Mutating a minibinder against a bacterial glutathione peroxidase

A tryptophan set among surface loops was the most distinctive residue of the binding site on the target, a glutathione peroxidase from Bacillales. The binder was a 63-residue miniprotein with two helices. However plausible they look, all structures and binding effects described here were computed, not measured.

Target sequence: MKHTFYDLSAQDADGDHFQMNELEGKVVLIVNTASECGFNSQLNELEKLYKKYNDIGLEILAFPSNNFMNQEPCSATEARDAYSSQHGVSYKVMEKTDVKGEHIHPLFKYLTEGKSGLITNSIKWNFTKFLVTREGKVVKRYPPQKSPLDIEEDVKKYLAG

Starting binder: MTEEQLEQELENLIAIIKQQIKDYITAIEKGKGTKDIADQFVENVTENIDSAKLVIEALKALQ

Predicted complex (target, then binder):
Amino acid sequence: MKHTFYDLSAQDADGDHFQMNELEGKVVLIVNTASECGFNSQLNELEKLYKKYNDIGLEILAFPSNNFMNQEPCSATEARDAYSSQHGVSYKVMEKTDVKGEHIHPLFKYLTEGKSGLITNSIKWNFTKFLVTREGKVVKRYPPQKSPLDIEEDVKKYLAG
Amino acid sequence: MTEEQLEQELENLIAIIKQQIKDYITAIEKGKGTKDIADQFVENVTENIDSAKLVIEALKALQ
């Protein structure tokens, strides 16, 4: 079954169109990020997961966001360059994106309005994570303090399925 | 939502608020304590406190 997730799109850091259906068949981890956040070591942890599992179907999309204490002030290309040079990031860095409020990006509106299981659906801080199956189903949301390395068992589970 | 799920959501919100406070202190220590950063800190923390109050109300409803 093809899910509505694959009907969505965003721009990458260079402003080029990226359609989510390019990810069909992949397990996808979607994360809002910020270079100046106290959780920024999670950029390195995400890279460890990416290197370990990309070859068997894991994709990671990092969406820089300035919605929390101006912790991502620079452009998307500057964020990507900083993530690469300071944290070794090689996974895909997307456009700088609003993840809450009136101008929330349609992808994040979809992710937060889906089956979150939370009393309030809004993104609460940097490094909120969403796990999407190979069929495009959003199955998990992880709070900011959840280490990407603690997500590994879920990643392995959905890669197997 | 189960009581366990609500308790976990509350713990997550508390952890987030603690990190927000740590990041604000770090910003001040780095000389970045502008009014704009302070205003955003207050707004962000207030939103998460309000969310925690909703979770507490849901927990009370289970009693």
């Amino acid at each position: 079954m093809k899910h509505t997730f694959y009907d969505l799109s965003a721009q990458d850091a260079d402003g080029d169109h990226f359609q989510m259906n390019e990810l069909e068949g992949k397990v996808v981890l979607i994360v809002n990020t910020a270079s100046e956040c106290g959780f920024n070591s999670q950029l390195n942890e995400l890279e460890k997961l990416y290197k370990k599992y990309n070859d068997i179907g894991l994709e990671i999309l990092a969406f820089p966001s300035n919605n929390f204490m101006n912790q991502e002030p620079c452009s998307a290309t500057e964020a990507r360059d900083a993530y690469s040079s300071q944290h070794g990031v090689s996974y895909k860095v997307m456009e700088k994106t609003d993840v809450k409020g009136e101008h929330i990006h349609p992808l994040f509106k979809y992710l937060t309005e889906g089956k979150s299981g939370l009393i309030t659906n809004s993104i609460k801080w940097n490094f909120t994570k969403f796990l999407v199956t190979r069929e495009g189903k959003v199955v998990k949301r992880y709070p900011p303090q959840k280490s990407p390395l603690d997500i590994e068992e879920d990643v392995k589970k959905y890669l197997a399925g | 939502m189960t009581e366990e799920q609500l308790e976990q959501e509350l713990e997550n919100l508390i952890a987030i608020i603690k990190q927000q406070i740590k990041d604000y202190i770090t910003a001040i220590e780095k000389g970045k304590g502008t009014k704009d950063i302070a205003d955003q800190f207050v707004e962000n923390v207030t939103e998460n406190i309000d969310s925690a109050k909703l979770v507490i109300e849901a927990l009370k409803a289970l009693q």

The binder's first helix lay across that tryptophan, Trp125, while its second ran past the target's Met69, Lys124 and Ile119. Each candidate was built from, and compared with, the best design so far, called the parent sequence.

Candidate 1. N12A/I16W changed helix 1, where Asn12 had touched the target's Pro143 and hydrogen-bonded to Gln145, and Ile16 had nestled against Lys124, Trp125 and Pro144. Predicted binding moved sharply downward. The binder could not be placed reliably, so the new contacts were unknown. Tryptophan may have overfilled a snug site, though alanine also removed a hydrogen-bonding group.

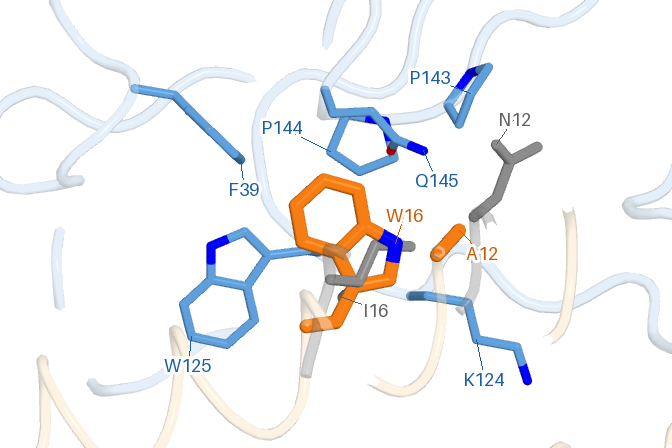
I16W and N12A near the target's Lys124, Trp125, Pro143 and Gln145, with old side chains gray, new ones orange and target residues blue. Each close-up shows one of several predicted models, with close polar atoms joined by dashes; the discussion ignores those that don't recur across predictions.

Candidate 2. Q19W/V55T replaced Gln19 of helix 1, which rested on the target's Phe39, and Val55 of helix 2, which met Ile119. In summary, the prediction was a neutral change, and the parent sequence stayed. Trp19 reached Gly38 as well as Phe39, while Thr55 only grazed Ile119, so a gain and a loss may have cancelled.

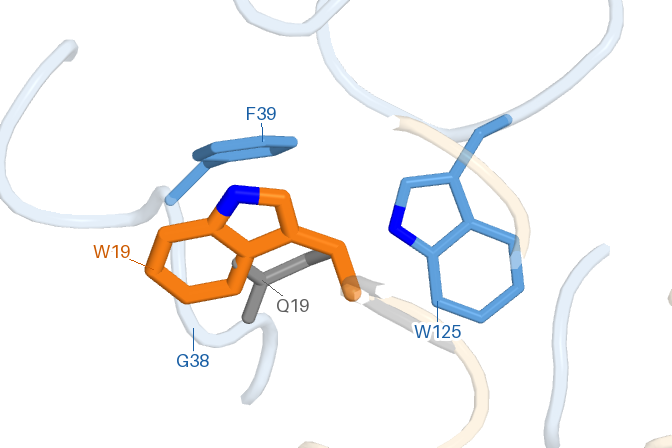
Q19W beside the target's Gly38, Phe39 and Trp125.

Candidate 3. E9Y/A58D altered Glu9, which lay against the target's Leu118 and Ile119 and hydrogen-bonded to the latter's backbone, and Ala58, which skimmed Ile119. The pair seemed to diminish modelled affinity. Tyr9 shifted to Gly117 and the Thr120 backbone, Asp58 remained marginal, and the binder's Met1 and Leu6 left Ile119. Uncovering that hydrophobic side chain was a likely cost.

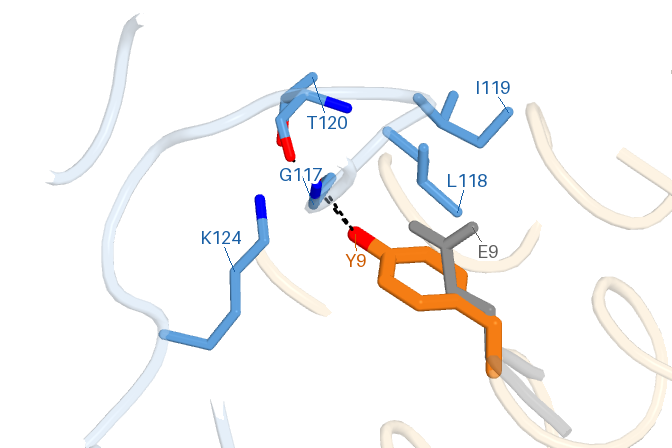
E9Y at the target loop from Gly117 to Thr120.

Candidate 4. E43R/L54F changed helix 2, where Glu43 had brushed the target's Lys100 and Leu54 had leaned on Ile119. As a result, predicted affinity was lost. Arg43 found no lasting partner, and although Phe54 met Ile119, the binder's Met1 and Leu6 no longer did. The ring may have displaced them, and a positive charge near lysine may also have hurt.

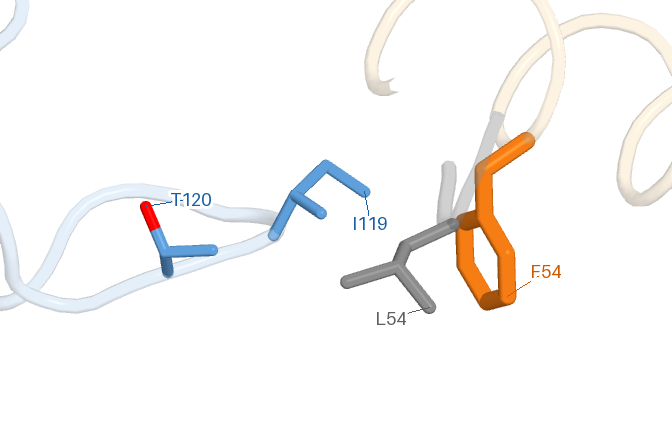
L54F next to the target's Ile119 and Thr120.

Candidate 5. I16F/Q20K replaced Ile16 and Gln20, a turn apart on helix 1 and both against the target's Trp125. The model said the interface was greatly weakened. It offered no dependable arrangement to inspect. As in the first candidate, an aromatic ring at position 16 may have been too bulky, but Lys20 could have shared the blame.

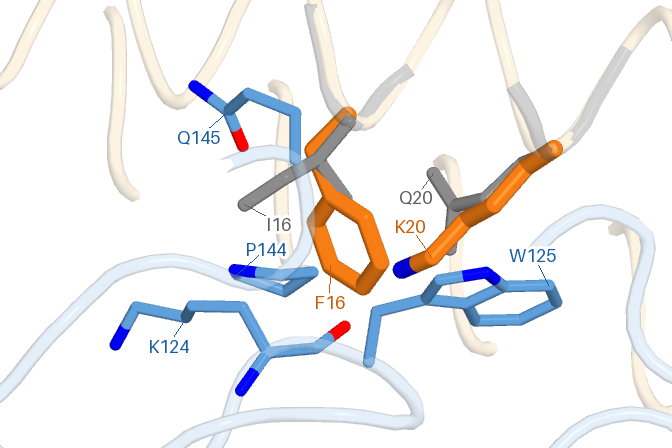
I16F and Q20K, overlaid on the parent's pose, near the target's Lys124, Trp125, Pro144 and Gln145.

Candidate 6. L13Y/N48T changed a residue on each helix, both touching the target's Lys124, with Asn48 also bonded to its backbone. Introducing the pair increased predicted affinity, and this became the parent sequence. Tyr13 kept the Lys124 contact and hydrogen-bonded to Thr120's side chain and backbone, while Thr48 hardly reached Lys124. The binder's Asn44 also gained contact with Trp125, and its Ser51 bonded to Lys124. Either tyrosine's hydroxyl or the room left by threonine could have helped.

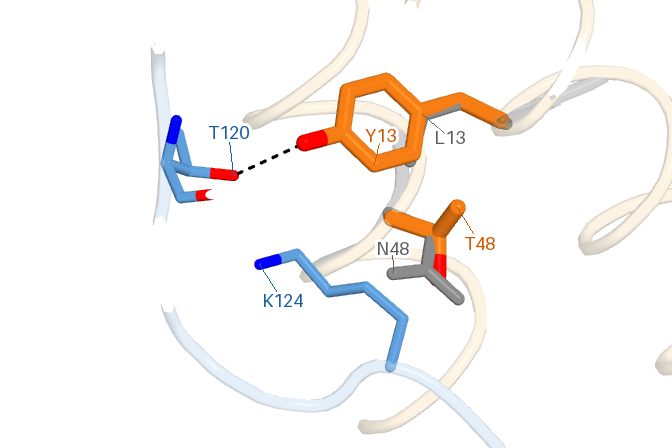
L13Y and N48T around the target's Thr120 and Lys124.

Candidate 7. S51L/V55L enlarged Ser51, which hydrogen-bonded to the target's Thr120 and Lys124, and Val55, which sat on Ile119. The direction of computed binding was downward. Leu55 still met Ile119, and Leu51 touched Ile119, Thr120 and Lys124, but the binder's Met1 and Leu6 came off Ile119. The added bulk apparently did not repay the lost hydrogen bonds and packing.

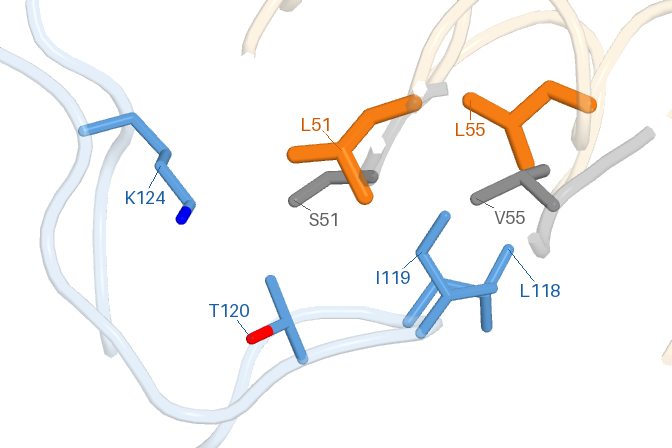
S51L and V55L facing the target's Ile119, Thr120 and Lys124.

Candidate 8. Q20Y/K32H replaced Gln20, which lay on the target's Trp125 and bonded to the Lys124 backbone, and Lys32, which formed a salt bridge from the binder's connecting loop to the target's Glu36. The prediction amounted to a setback. Tyr20 preserved the old contacts and added Met69, but His32 had no stable partner, and the binder's Glu43 lost its bridge to Lys100. Lost charge pairing was a plausible cause.

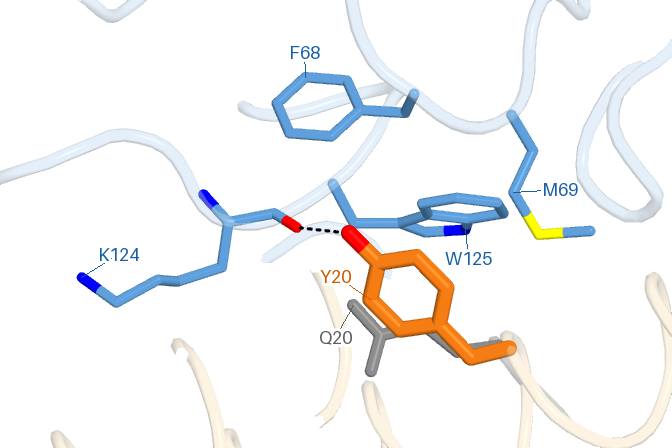
Q20Y among the target's Phe68, Met69, Lys124 and Trp125.

Candidate 9. D36E/S51E lengthened Asp36, hydrogen-bonded to the target's Asn70, and Ser51, bonded to Thr120 and Lys124. These mutations appeared to diminish predicted affinity severely. Glu36 kept its bond, and Glu51 held Thr120 and formed a salt bridge with Lys124, yet the binder's Met1 and Leu6 again left Ile119. A longer residue at position 51 may have disturbed the nearby packing despite its suitable charge.

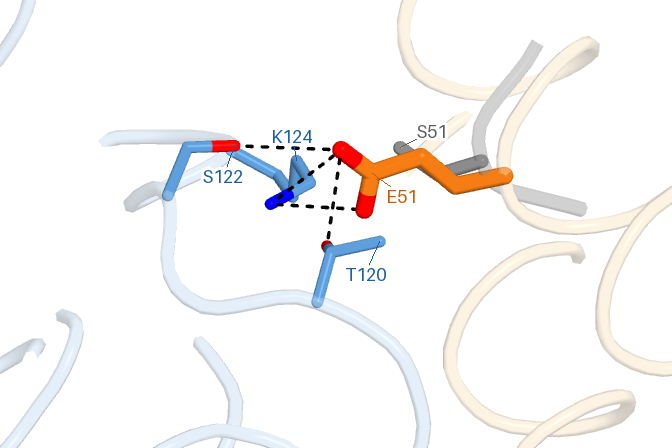
S51E with the target's Thr120, Ser122 and Lys124.

Candidate 10. I37M/T48H changed Ile37, which pressed on the target's Met69 and Asn70, and Thr48, at the fringe of Lys124. Much predicted affinity was lost as a result. Met37 scarcely reached Met69. His48 touched Lys124 and bonded to its backbone, but the binder's Glu9 lost Ile119 and its Tyr13 lost the bond to Thr120's side chain. Both ends of the interface had probably loosened.

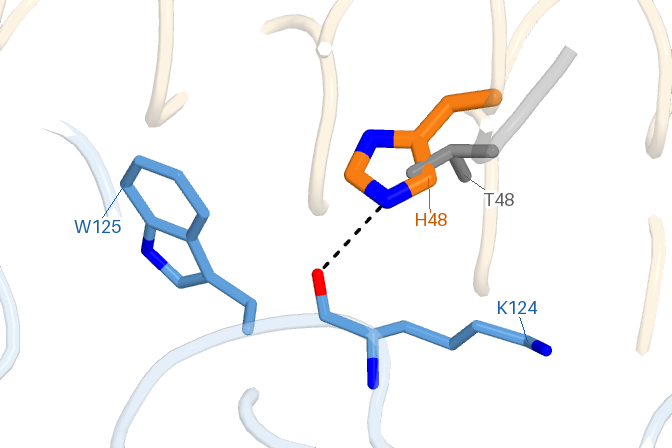
T48H beside the target's Lys124 and Trp125.

Candidate 11. N12K/A27M replaced Asn12, the partner of the target's Pro143 and Gln145, and Ala27, which had no persistent contact. According to the model, the interface became far weaker. Lys12 stayed on Pro143 but bonded to Gln145 through its own backbone, and Met27 reached Met69. The binder's Glu9 lost hold of Ile119, suggesting that one or both larger residues had shifted helix 1.

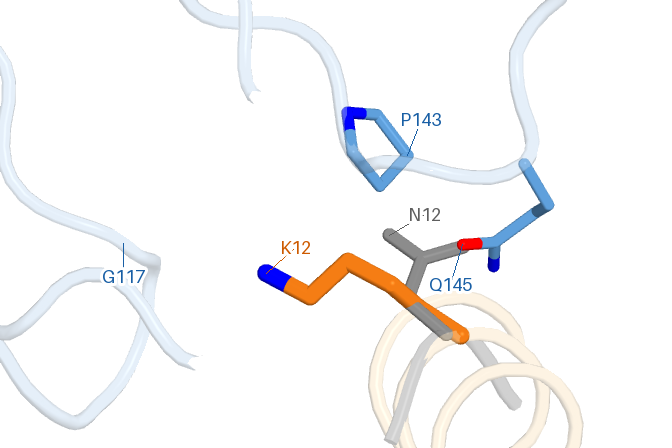
N12K near the target's Gly117, Pro143 and Gln145.

Candidate 12. N12D/Q19A changed the same Asn12 along with Gln19, which rested on the target's Phe39. Introducing these mutations increased computed affinity, and both joined the parent sequence. Asp12 still touched Pro143 and bonded to Gln145, and Ala19 still met Phe39, so the contacts did not explain the gain. A carboxylate might have accepted a stronger hydrogen bond, or alanine might have stabilized the helix.

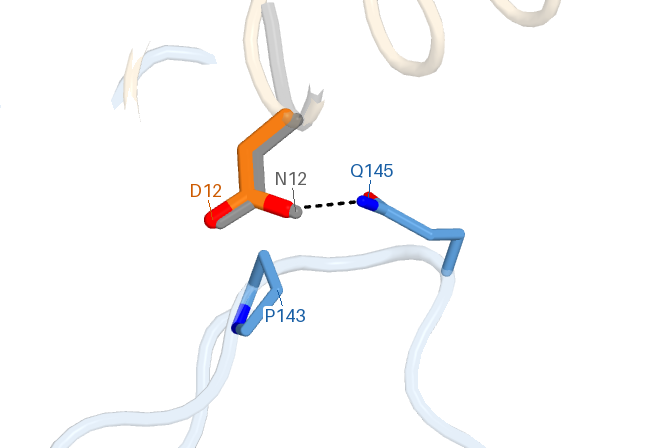
N12D against the target's Pro143 and Gln145.

Candidate 13. E9F/S51L replaced Glu9, now bonded to the target backbone at Ile119 and Thr120, and Ser51, bonded to Thr120. Predicted binding went steeply downward. Phe9 lay on Gly117 and Leu118, and Leu51 on Ile119, Thr120 and Lys124, while the binder's Ile16 lost Lys124 and Trp125. Trading polar anchors for hydrophobic bulk probably unseated the center of the interface.

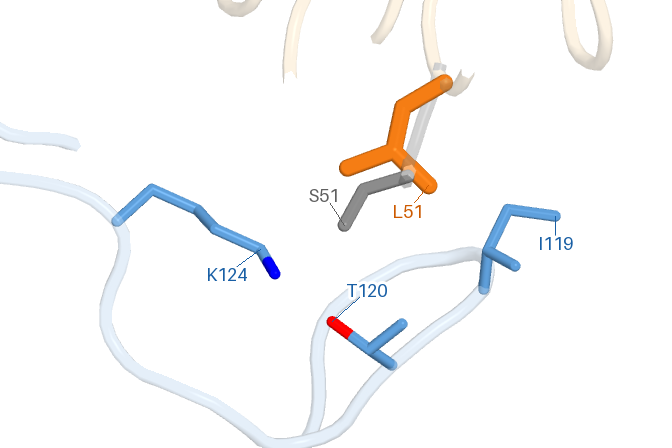
S51L alongside the target's Ile119, Thr120 and Lys124.

Candidate 14. D36E/L54A altered Asp36, bonded to the target's Asn70, and Leu54, by now only brushing Ile119 and Thr120. Overall, the modelled change was neutral, and neither mutation was kept. Glu36 held the bond, and Ala54 remained peripheral. This tolerance pointed to S51E as the likelier source of the loss in candidate 9.

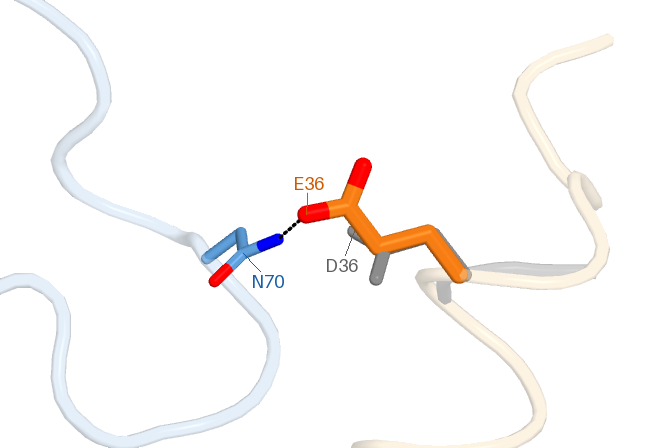
D36E next to the target's Asn70.

Candidate 15. Y13L/V55T reverted Tyr13, which bonded to the target's Thr120 and touched Lys124, and replaced Val55 on Ile119. The pair seemed to leave predicted affinity about intact, and the parent sequence stood. Leu13 and Thr55 made only glancing contacts, while the binder's Glu47 gained Ser122 and Lys124. Either that compensated, or tyrosine had mattered less than N48T in candidate 6.

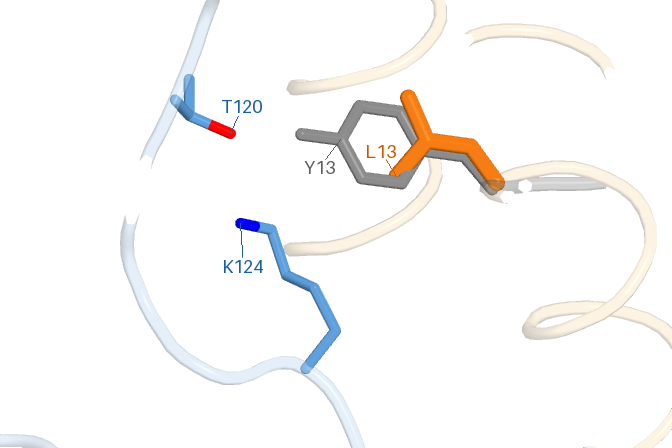
Y13L by the target's Thr120 and Lys124.

Candidate 16. E9L/F41I replaced Glu9, bonded to the target backbone at Ile119 and Thr120, and Phe41, which covered Met69. Expected affinity was lost as a consequence. Leu9 made no lasting contact, and although Ile41 touched Met69 and Trp125, the binder's Ile16 lost Trp125. Leucine's inability to replace glutamate's hydrogen bonds was a likely contributor.

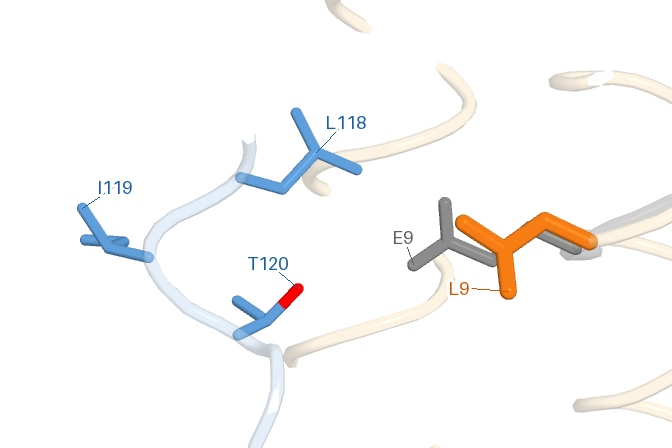
E9L near the target's Leu118, Ile119 and Thr120.

The best design was candidate 12, carrying N12D/L13Y/Q19A/N48T. It was predicted to bind far better than the starting binder, with a confidently modelled interface.

Final binder: MTEEQLEQELEDYIAIIKAQIKDYITAIEKGKGTKDIADQFVENVTETIDSAKLVIEALKALQ

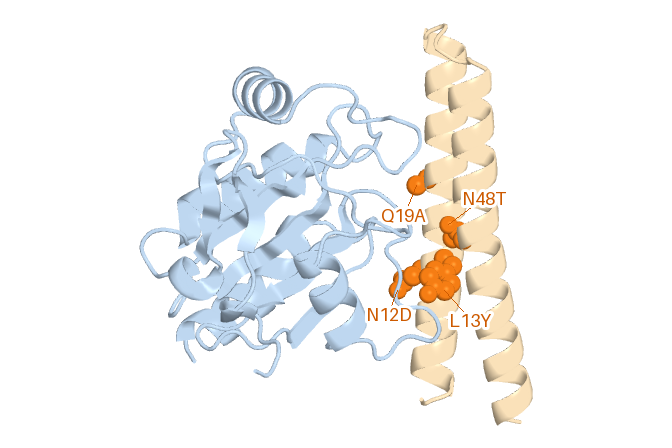
The final complex, with the target pale blue, the binder pale orange and side chains that differ from the start as orange spheres.

For this target, the predictions favored a binder with Ile16 and Gln20 against the target's Trp125, and with Tyr24, Ile37 and Phe41 around its Met69. They favored hydrophobic cover for the target's Ile119, especially from Met1 and Leu6, together with hydrogen bonds to that loop from glutamate at position 9 and a small serine at 51. Acidic binder residues served the polar rim: Asp12 met Gln145, Asp23 met Gln71, Asp36 met Asn70, and Glu43 and Glu47 paired with Lys100. The preferred pairs were Tyr13 with Thr48 and Asp12 with Ala19, although positions 13 and 19 appeared tolerant.

The predictions disfavored every candidate that put an aromatic ring at position 16, replaced Glu9 or enlarged Ser51. Because mutations came in pairs, these lessons remained inferences, but they argued against adding a new contact at the expense of the packing on the target's Ile119 or Trp125.